Changing a nanobody against a Sphingobacterium KTSC protein

The target was a KTSC domain-containing protein from Sphingobacterium.

Target sequence: MKTLTFYDIAYEVDERYNDYAVFKLPSSNVDFCGHLPDEDKDTQNFFVQFKNGGTYLYRDIPNETVIEASKAESIGKFIRAEISGKYPSVKLEHKILTEVSVQNGN

Starting nanobody, numbered sequentially along its chain: EVQLVESGGGLVQPGGSLTLSCAASGFTFSDYYMAWYRQAPGKKRELVAYISTGGTARYMKSVKGRFTISRDNAKNSVYLQMNSLRAEDTAVYYCAAFGQIRPGYYWGQGTLVTVSS

Computed backbone of the complex, before any changes:
Amino acid sequence: MKTLTFYDIAYEVDERYNDYAVFKLPSSNVDFCGHLPDEDKDTQNFFVQFKNGGTYLYRDIPNETVIEASKAESIGKFIRAEISGKYPSVKLEHKILTEVSVQNGN
Amino acid sequence: EVQLVESGGGLVQPGGSLTLSCAASGFTFSDYYMAWYRQAPGKKRELVAYISTGGTARYMKSVKGRFTISRDNAKNSVYLQMNSLRAEDTAVYYCAAFGQIRPGYYWGQGTLVTVSS
């Protein structure tokens, strides 16, 4: 079970997504984003986990777009403008990251 | 603070080999995804190879089978073994760590690889 820490809070990562590079930008509606380069293509898989919504997996995202997403001033606005509706996607029936509030002072 | 220092670049003939190294400090290396990017003059920076925290590697199409990315978490280092080098592999190669904190990526200063007879 992989665990990541963001702003001193620990999260467990669904094991199916252990190889994804995950990032968290300040946002009112986006909790996490993650990406994983495709084999044999210049594209990546990209997921978005919303705070009060679903979790979506996008395919065929250009490498440059993923870099721009990681630097976005507003990740939610970036996703709506540059990703949503432009690439194949599926809504997942599960969260990819789940908070683990354990033993912070060991 | 965060530092990524590449080494191993140089001049090599077509068909030759080089090993690039990147030493990292200033963060918990085992928790970061590492990558090599390259940029040829007048071109966009492109992903070459990527390695997850668990060691799973992925490659751009043009280098698959010729390049191997690896990591040594004990030495805080990532490597790129480049074999069967071609003129089109000529570029500045950058080590990158994908950061969980803004601005997203940490970059080294780059190491030049020139493939020329």

Every structure and every effect on binding described here was predicted by computer rather than measured.

The first design made the change Q100V in the binder's CDR3 loop and was expected to bind about as well as its parent, the starting nanobody. Glutamine had rested against target F6, whereas the shorter valine only grazed target F6, V22 and K24. The change was not kept.

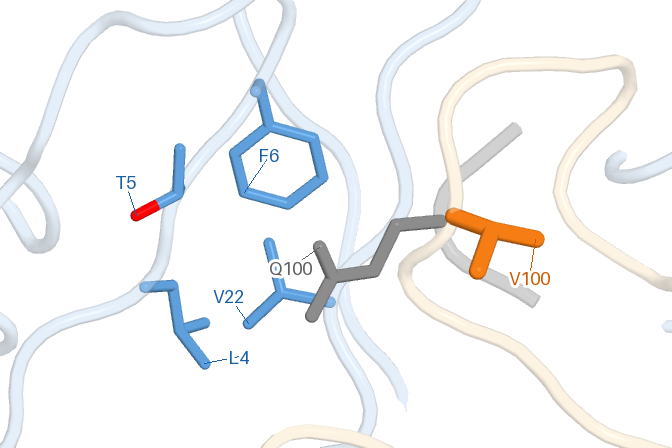
Q100V beside target F6 and V22, with the old side chain gray, the new one orange and target residues blue. Throughout, dashed lines are the polar contacts of just the one model drawn; only those that persist from model to model count as bonds in the text.

Pairing that change with one in CDR2, as A57N/Q100V, also left predicted binding about level. Neither alanine nor asparagine at 57 touched the target consistently, and the valine again only brushed the surface around target F6. The parent stayed the same.

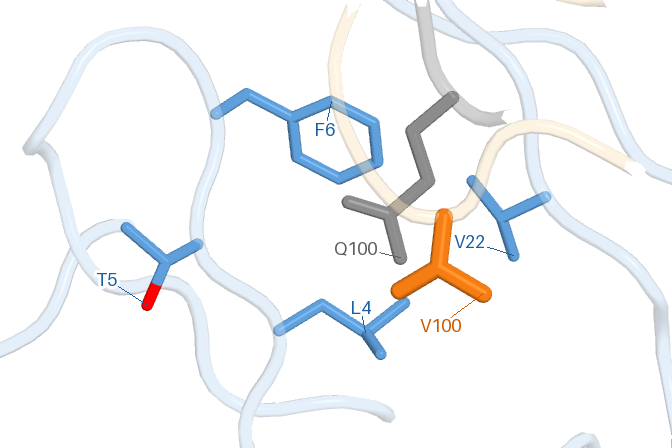
Q100V near target T5, F6 and V22.

Y50M/Y59W/R102D/G104S was expected to be a weaker binder and was dropped. It could not be placed on the target with confidence. Of the replaced residues, only Y50 had been firmly engaged, hydrogen bonding to the backbone of target D19 and lying against target L36 and P37. Losing its ring and hydroxyl was a plausible cause, though not an isolated one.

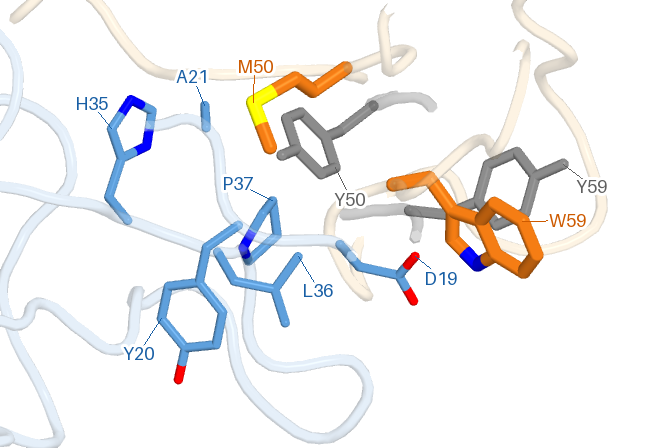
Y50M and Y59W with target D19, L36 and P37.

A weaker binder was also predicted for Y33L/Y50L/Q100I/R102L, which was set aside without a reliable model of its complex. Leucine could not supply the hydroxyl of Y50, or that of Y33 in CDR1, which had hydrogen bonded to target K2 and the backbone of target Y20. Either loss may have mattered, as may the CDR3 changes.

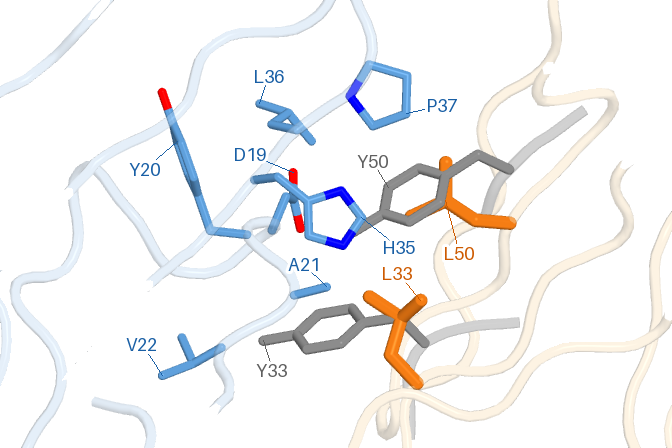
Y33L and Y50L with target D19, Y20, A21 and L36.

With G54S in CDR2, the nanobody was expected to be a stronger binder, and this design became the parent. Glycine had made no lasting contact, while serine just reached target D19; elsewhere, binder P103 settled against target F23. A small hydroxyl suits the neighborhood of an aspartate, but so light a touch suggested that the benefit might have been indirect.

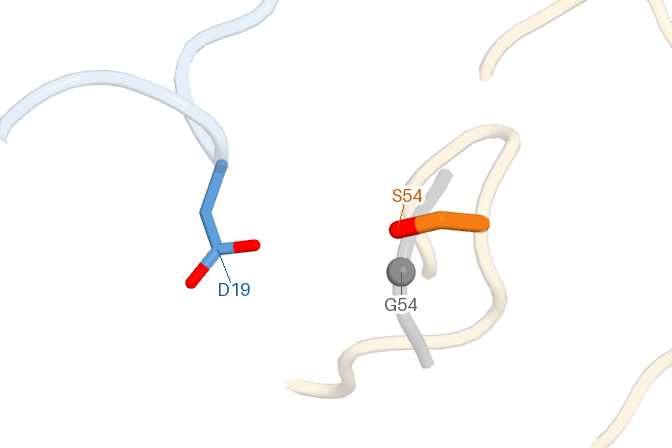
G54S next to target D19.

R58T, also in CDR2, was expected to bind more weakly than this new parent and was not kept. Arginine had stretched along target L36 and E39, forming a salt bridge with the latter and a hydrogen bond to the backbone of target P37. Threonine only leaned on that proline, probably lacking the reach and charge to engage the glutamate.

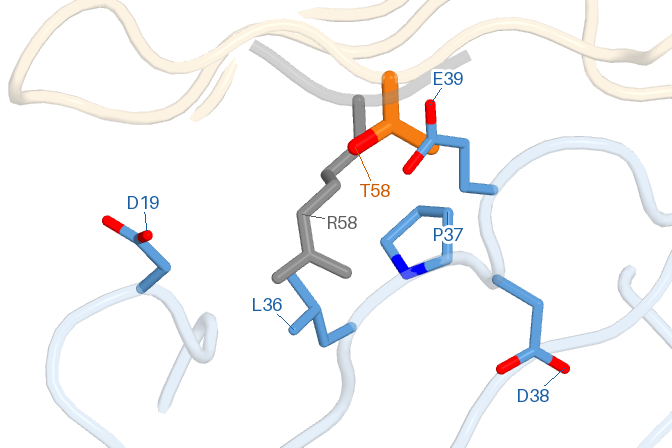
R58T with target L36, P37 and E39.

The prediction for S52E/I101V was a much weaker binder, so the parent stood. Binder S52 had skimmed target D19, and binder I101 had skimmed target T5, Y7 and K24. A glutamate beside the aspartate could have been repelled, but no dependable complex emerged to show this, and the valine's share was unknown.

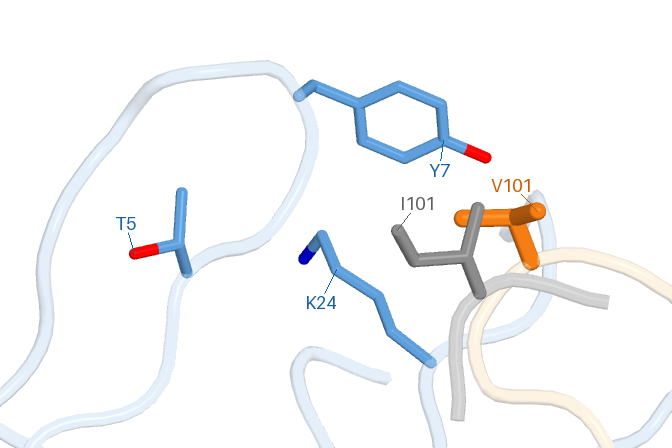
I101V near target T5, Y7 and K24.

S52H/Y59H, both in CDR2, was expected to be a much stronger binder and became the parent. Where serine had hardly reached the target, H52 lay against target K2 and D19 and hydrogen bonded to K2 and the backbones of target N18 and Y20. Histidine can both donate and accept hydrogen bonds, which seemed to suit this polar patch. The backbone of binder H59 bonded to target E39, while binder Y33 exchanged its bonds with target K2 and Y20 for one to the backbone of target V22.

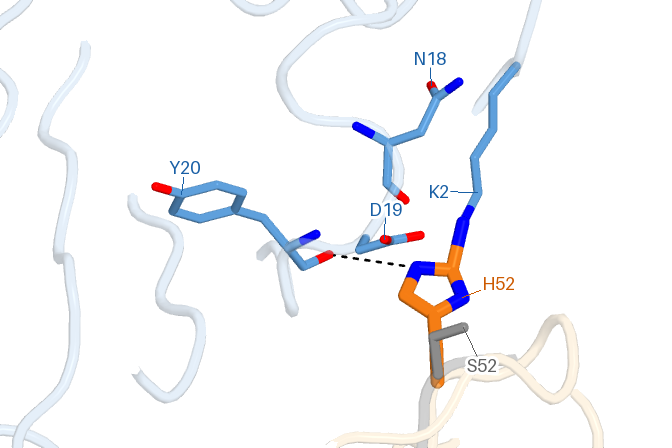
S52H among target K2, N18, D19 and Y20.

Reversing one of those changes, H52S, gave what was expected to be a much weaker binder. The histidine's network disappeared, along with the bonds from binder Y33 to target V22 and binder H59 to target E39. A bond from binder T56 to target D19 apparently could not compensate. This isolated H52 as important in this parent, and it was retained.

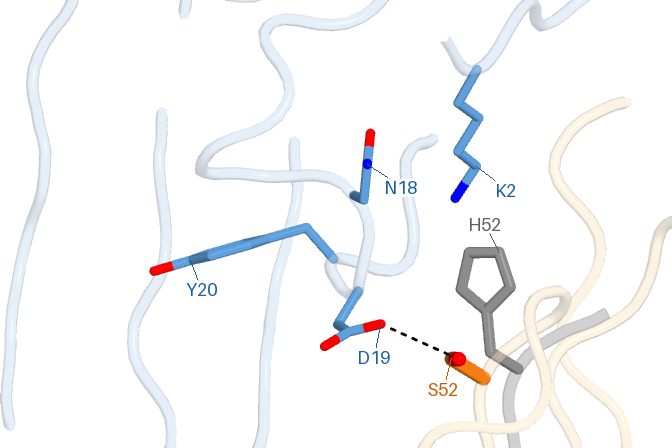
H52S among target K2, N18, D19 and Y20.

R58K was predicted to weaken binding greatly and was rejected. Lysine preserved the positive charge, yet the nanobody no longer took up a well-defined position. Arginine's hydrogen bond to the backbone of target P37 may have mattered in this particular parent, but there were no new contacts to compare.

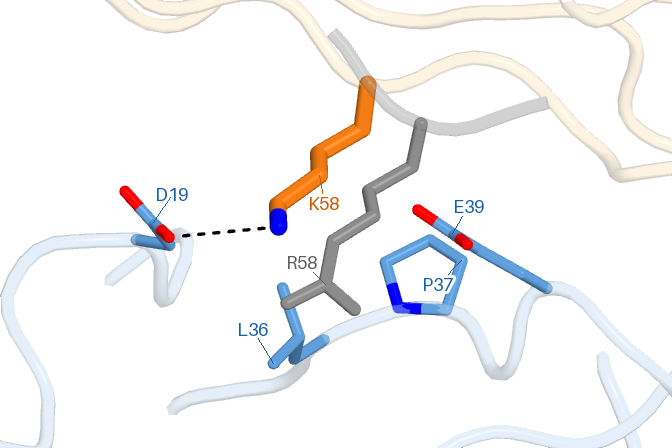
R58K with target L36, P37 and E39.

In CDR3, F98N/Y105W was expected to make a weaker binder, and the parent was unchanged. Phenylalanine had covered target A21, F23, H35 and S70, whereas asparagine offered only a hydrogen bond to H35. Tryptophan kept the tyrosine's contact with target I67 and added target H35 and S70, so the lost ring at 98 seemed the likelier cause.

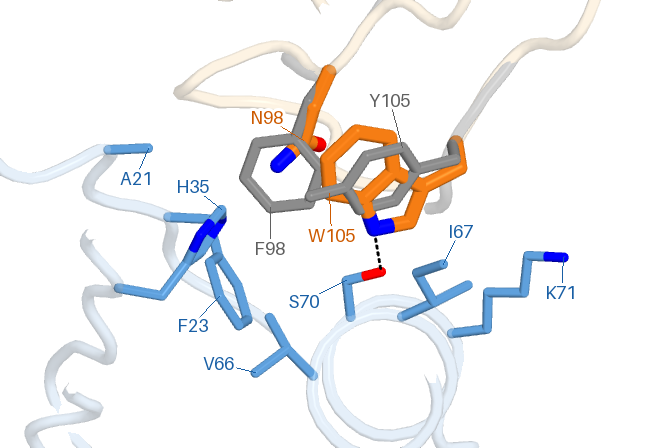
F98N and Y105W with target A21, F23, H35, I67 and S70.

Y33P/R58K/I101N/Y105W was expected to be a stronger binder, and all four changes were carried forward. Binder W105 spread over target H35 and the helix residues V66, I67 and S70, a partly hydrophobic surface suited to a broad ring. Binder N101 gave up isoleucine's contact with target F6 but stayed against target Y7, adding a hydrogen bond to it from its own backbone. Binder P33 remained on target A21, and binder K58 on target L36 and E39, each without its predecessor's hydrogen bond. No single change could be credited, and the contacts did not explain why lysine was now tolerated.

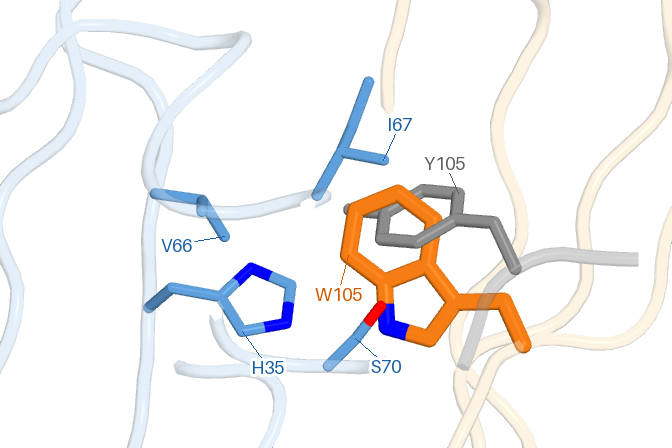
Y105W with target H35, V66, I67 and S70.

For P33S/G99S/G104R/W105V, the expectation was a much weaker binder, and the design was discarded. It had no trustworthy placement on the target. Valine was probably too small to replace the tryptophan, and losing two glycines may have distorted CDR3, where G104 had made a backbone-to-backbone hydrogen bond with target S70.

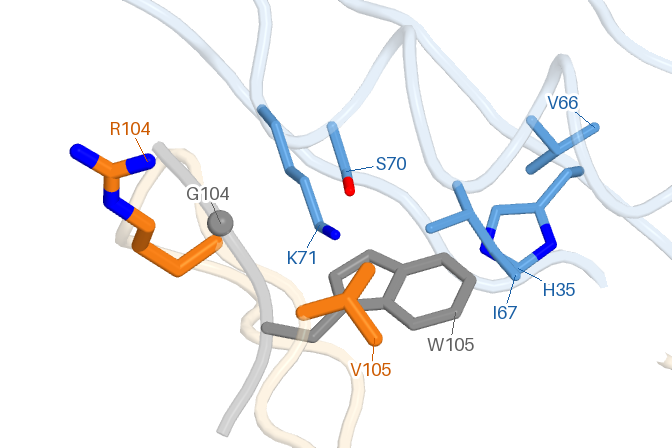
W105V and G104R with target H35, I67, S70 and K71.

Y50I/S54N was likewise expected to bind far more weakly and went no further. In the parent, Y50 had hydrogen bonded to the backbones of target D19 and A21 while pressing on target A21, L36 and P37. An isoleucine side chain cannot make those bonds. The new complex was uncertain, however, and a cost from the asparagine could not be excluded.

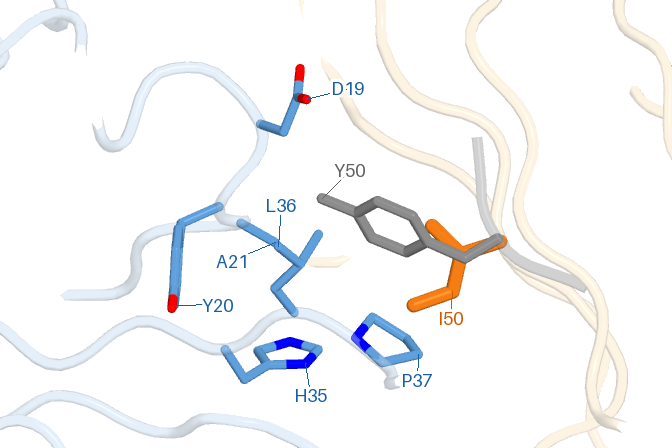
Y50I with target D19, A21, L36 and P37.

The single change K58V was expected to give a much weaker binder, so lysine stayed. Valine touched target P37 and E39 but no longer L36. Binder H59 also lost its bond to target E39, and binder N101 its packing against target Y7. As with threonine, a short, branched, uncharged side chain seemed a poor fit beside this acidic loop.

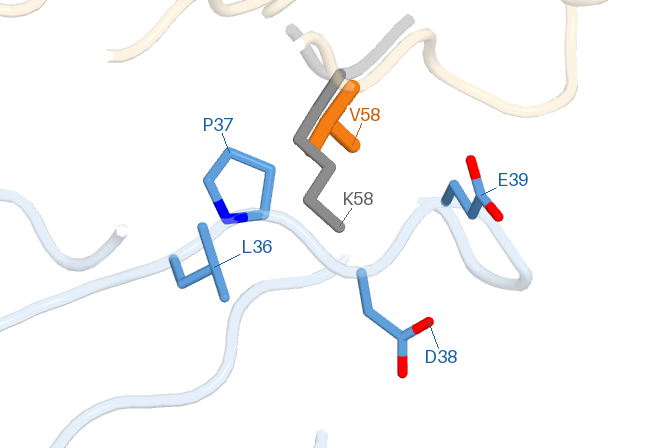
K58V with target L36, P37 and E39.

Much weaker binding was predicted for Y50L/K58A/F98L/G99A, which was also dropped. It removed the aromatic rings that had flanked target A21 and the long side chain that had reached target E39. With no credible arrangement of the two proteins, the effects of the four changes could not be separated.

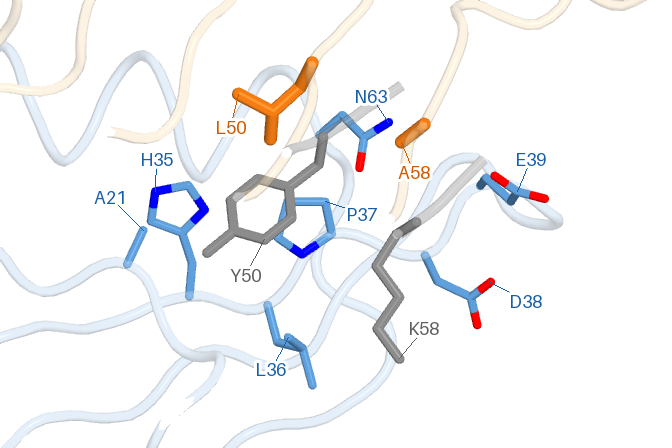
Y50L and K58A with target A21, L36, P37 and E39.

N101L/W105S was expected to be a weaker binder and did not replace the parent. Leucine lay against target F6 and Y7 but lacked the backbone bond to Y7. Serine hydrogen bonded to target S70 and gave up the tryptophan's broad coverage of the helix, which may have been the larger cost. Binder P103 also drew away from target L25.

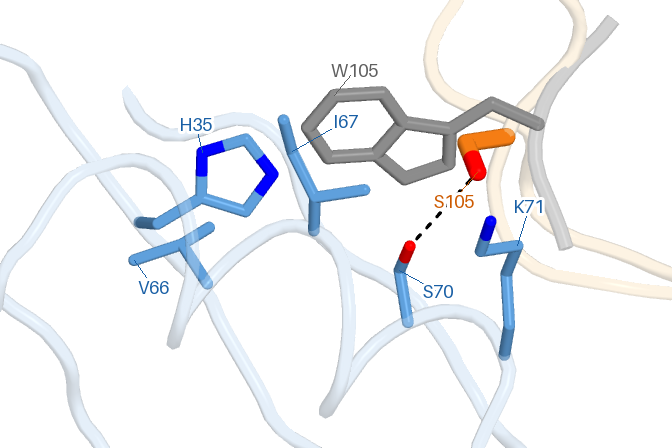
W105S with target H35, V66, I67 and S70.

H52S/H59Y restored two starting residues and was expected to be a stronger binder, so it became the parent. In place of the histidine's wider network, S52 now sat against target D19 and hydrogen bonded to it, while Y59 preserved the backbone bond to target E39. Binder K58, K61 and K64 gained contacts with target P37, D42 and E39, respectively. H52S alone had been very costly in an earlier parent, so its effect probably depended on Y59, on the four changes adopted since, or on both.

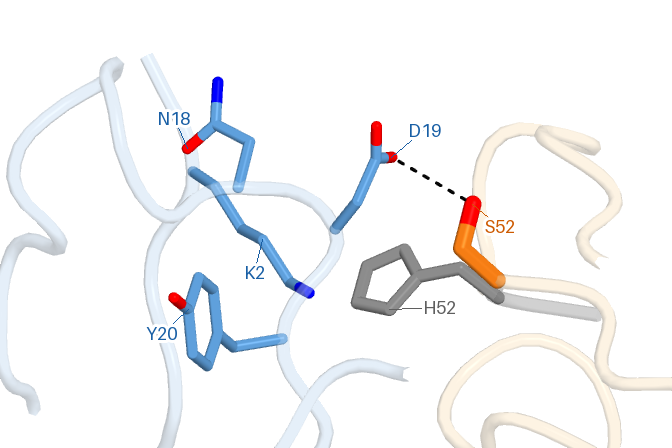
H52S beside target K2, N18, D19 and Y20.

With T56R/Q100L, a weaker binder was expected, and neither change was kept. Arginine replaced threonine's hydrogen bond to target D19 with a salt bridge. Leucine only grazed target F6, and the backbone-to-backbone bond between binder position 100 and target K24 was lost. The new charge pair may have failed to offset that loss, or may itself have fitted less well than threonine.

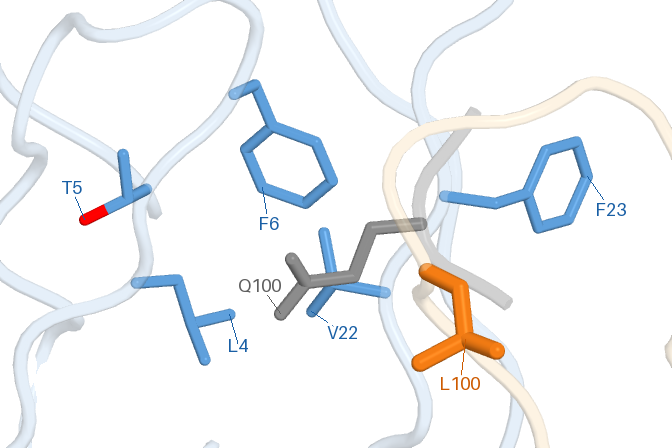
Q100L near target F6, V22 and F23.

The best design overall carried Y33P/G54S/R58K/I101N/Y105W. It was expected to be a much stronger binder than the starting nanobody, and its interface was modelled with confidence.

Its sequence: EVQLVESGGGLVQPGGSLTLSCAASGFTFSDYPMAWYRQAPGKKRELVAYISTSGTAKYMKSVKGRFTISRDNAKNSVYLQMNSLRAEDTAVYYCAAFGQNRPGWYWGQGTLVTVSS

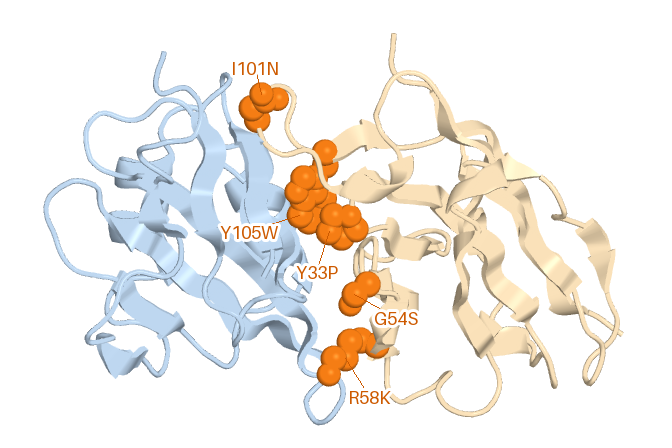
The whole final complex, with the target pale blue, the binder pale orange and the side chains that differ from the start as orange spheres.

The predictions favored a binder with aromatic rings at three positions: Y50 against target L36 and P37, with hydrogen bonds to the nearby target backbone; F98 over target A21 and H35; and W105 across target H35, V66, I67 and S70. Every design that made one of these positions nonaromatic fared worse, although each also carried other changes.

Around that core, the favored design met target D19 with the small hydroxyl side chains of S52, S54 and T56, and target E39 with the long, positive K58 and framework K64. Its CDR3 residues Q100 and N101 rested on target F6 and Y7, and its framework residues Y37, K44 and L47 met target I67, E64 and P37, respectively.

The predictions argued against short, branched residues at binder position 58 and, less directly, against an acid at 52, and they showed no gain from aliphatic residues at 100. The choice between serine and histidine at 52, or arginine and lysine at 58, depended on the rest of the binder, so those positions were best judged afresh in each parent.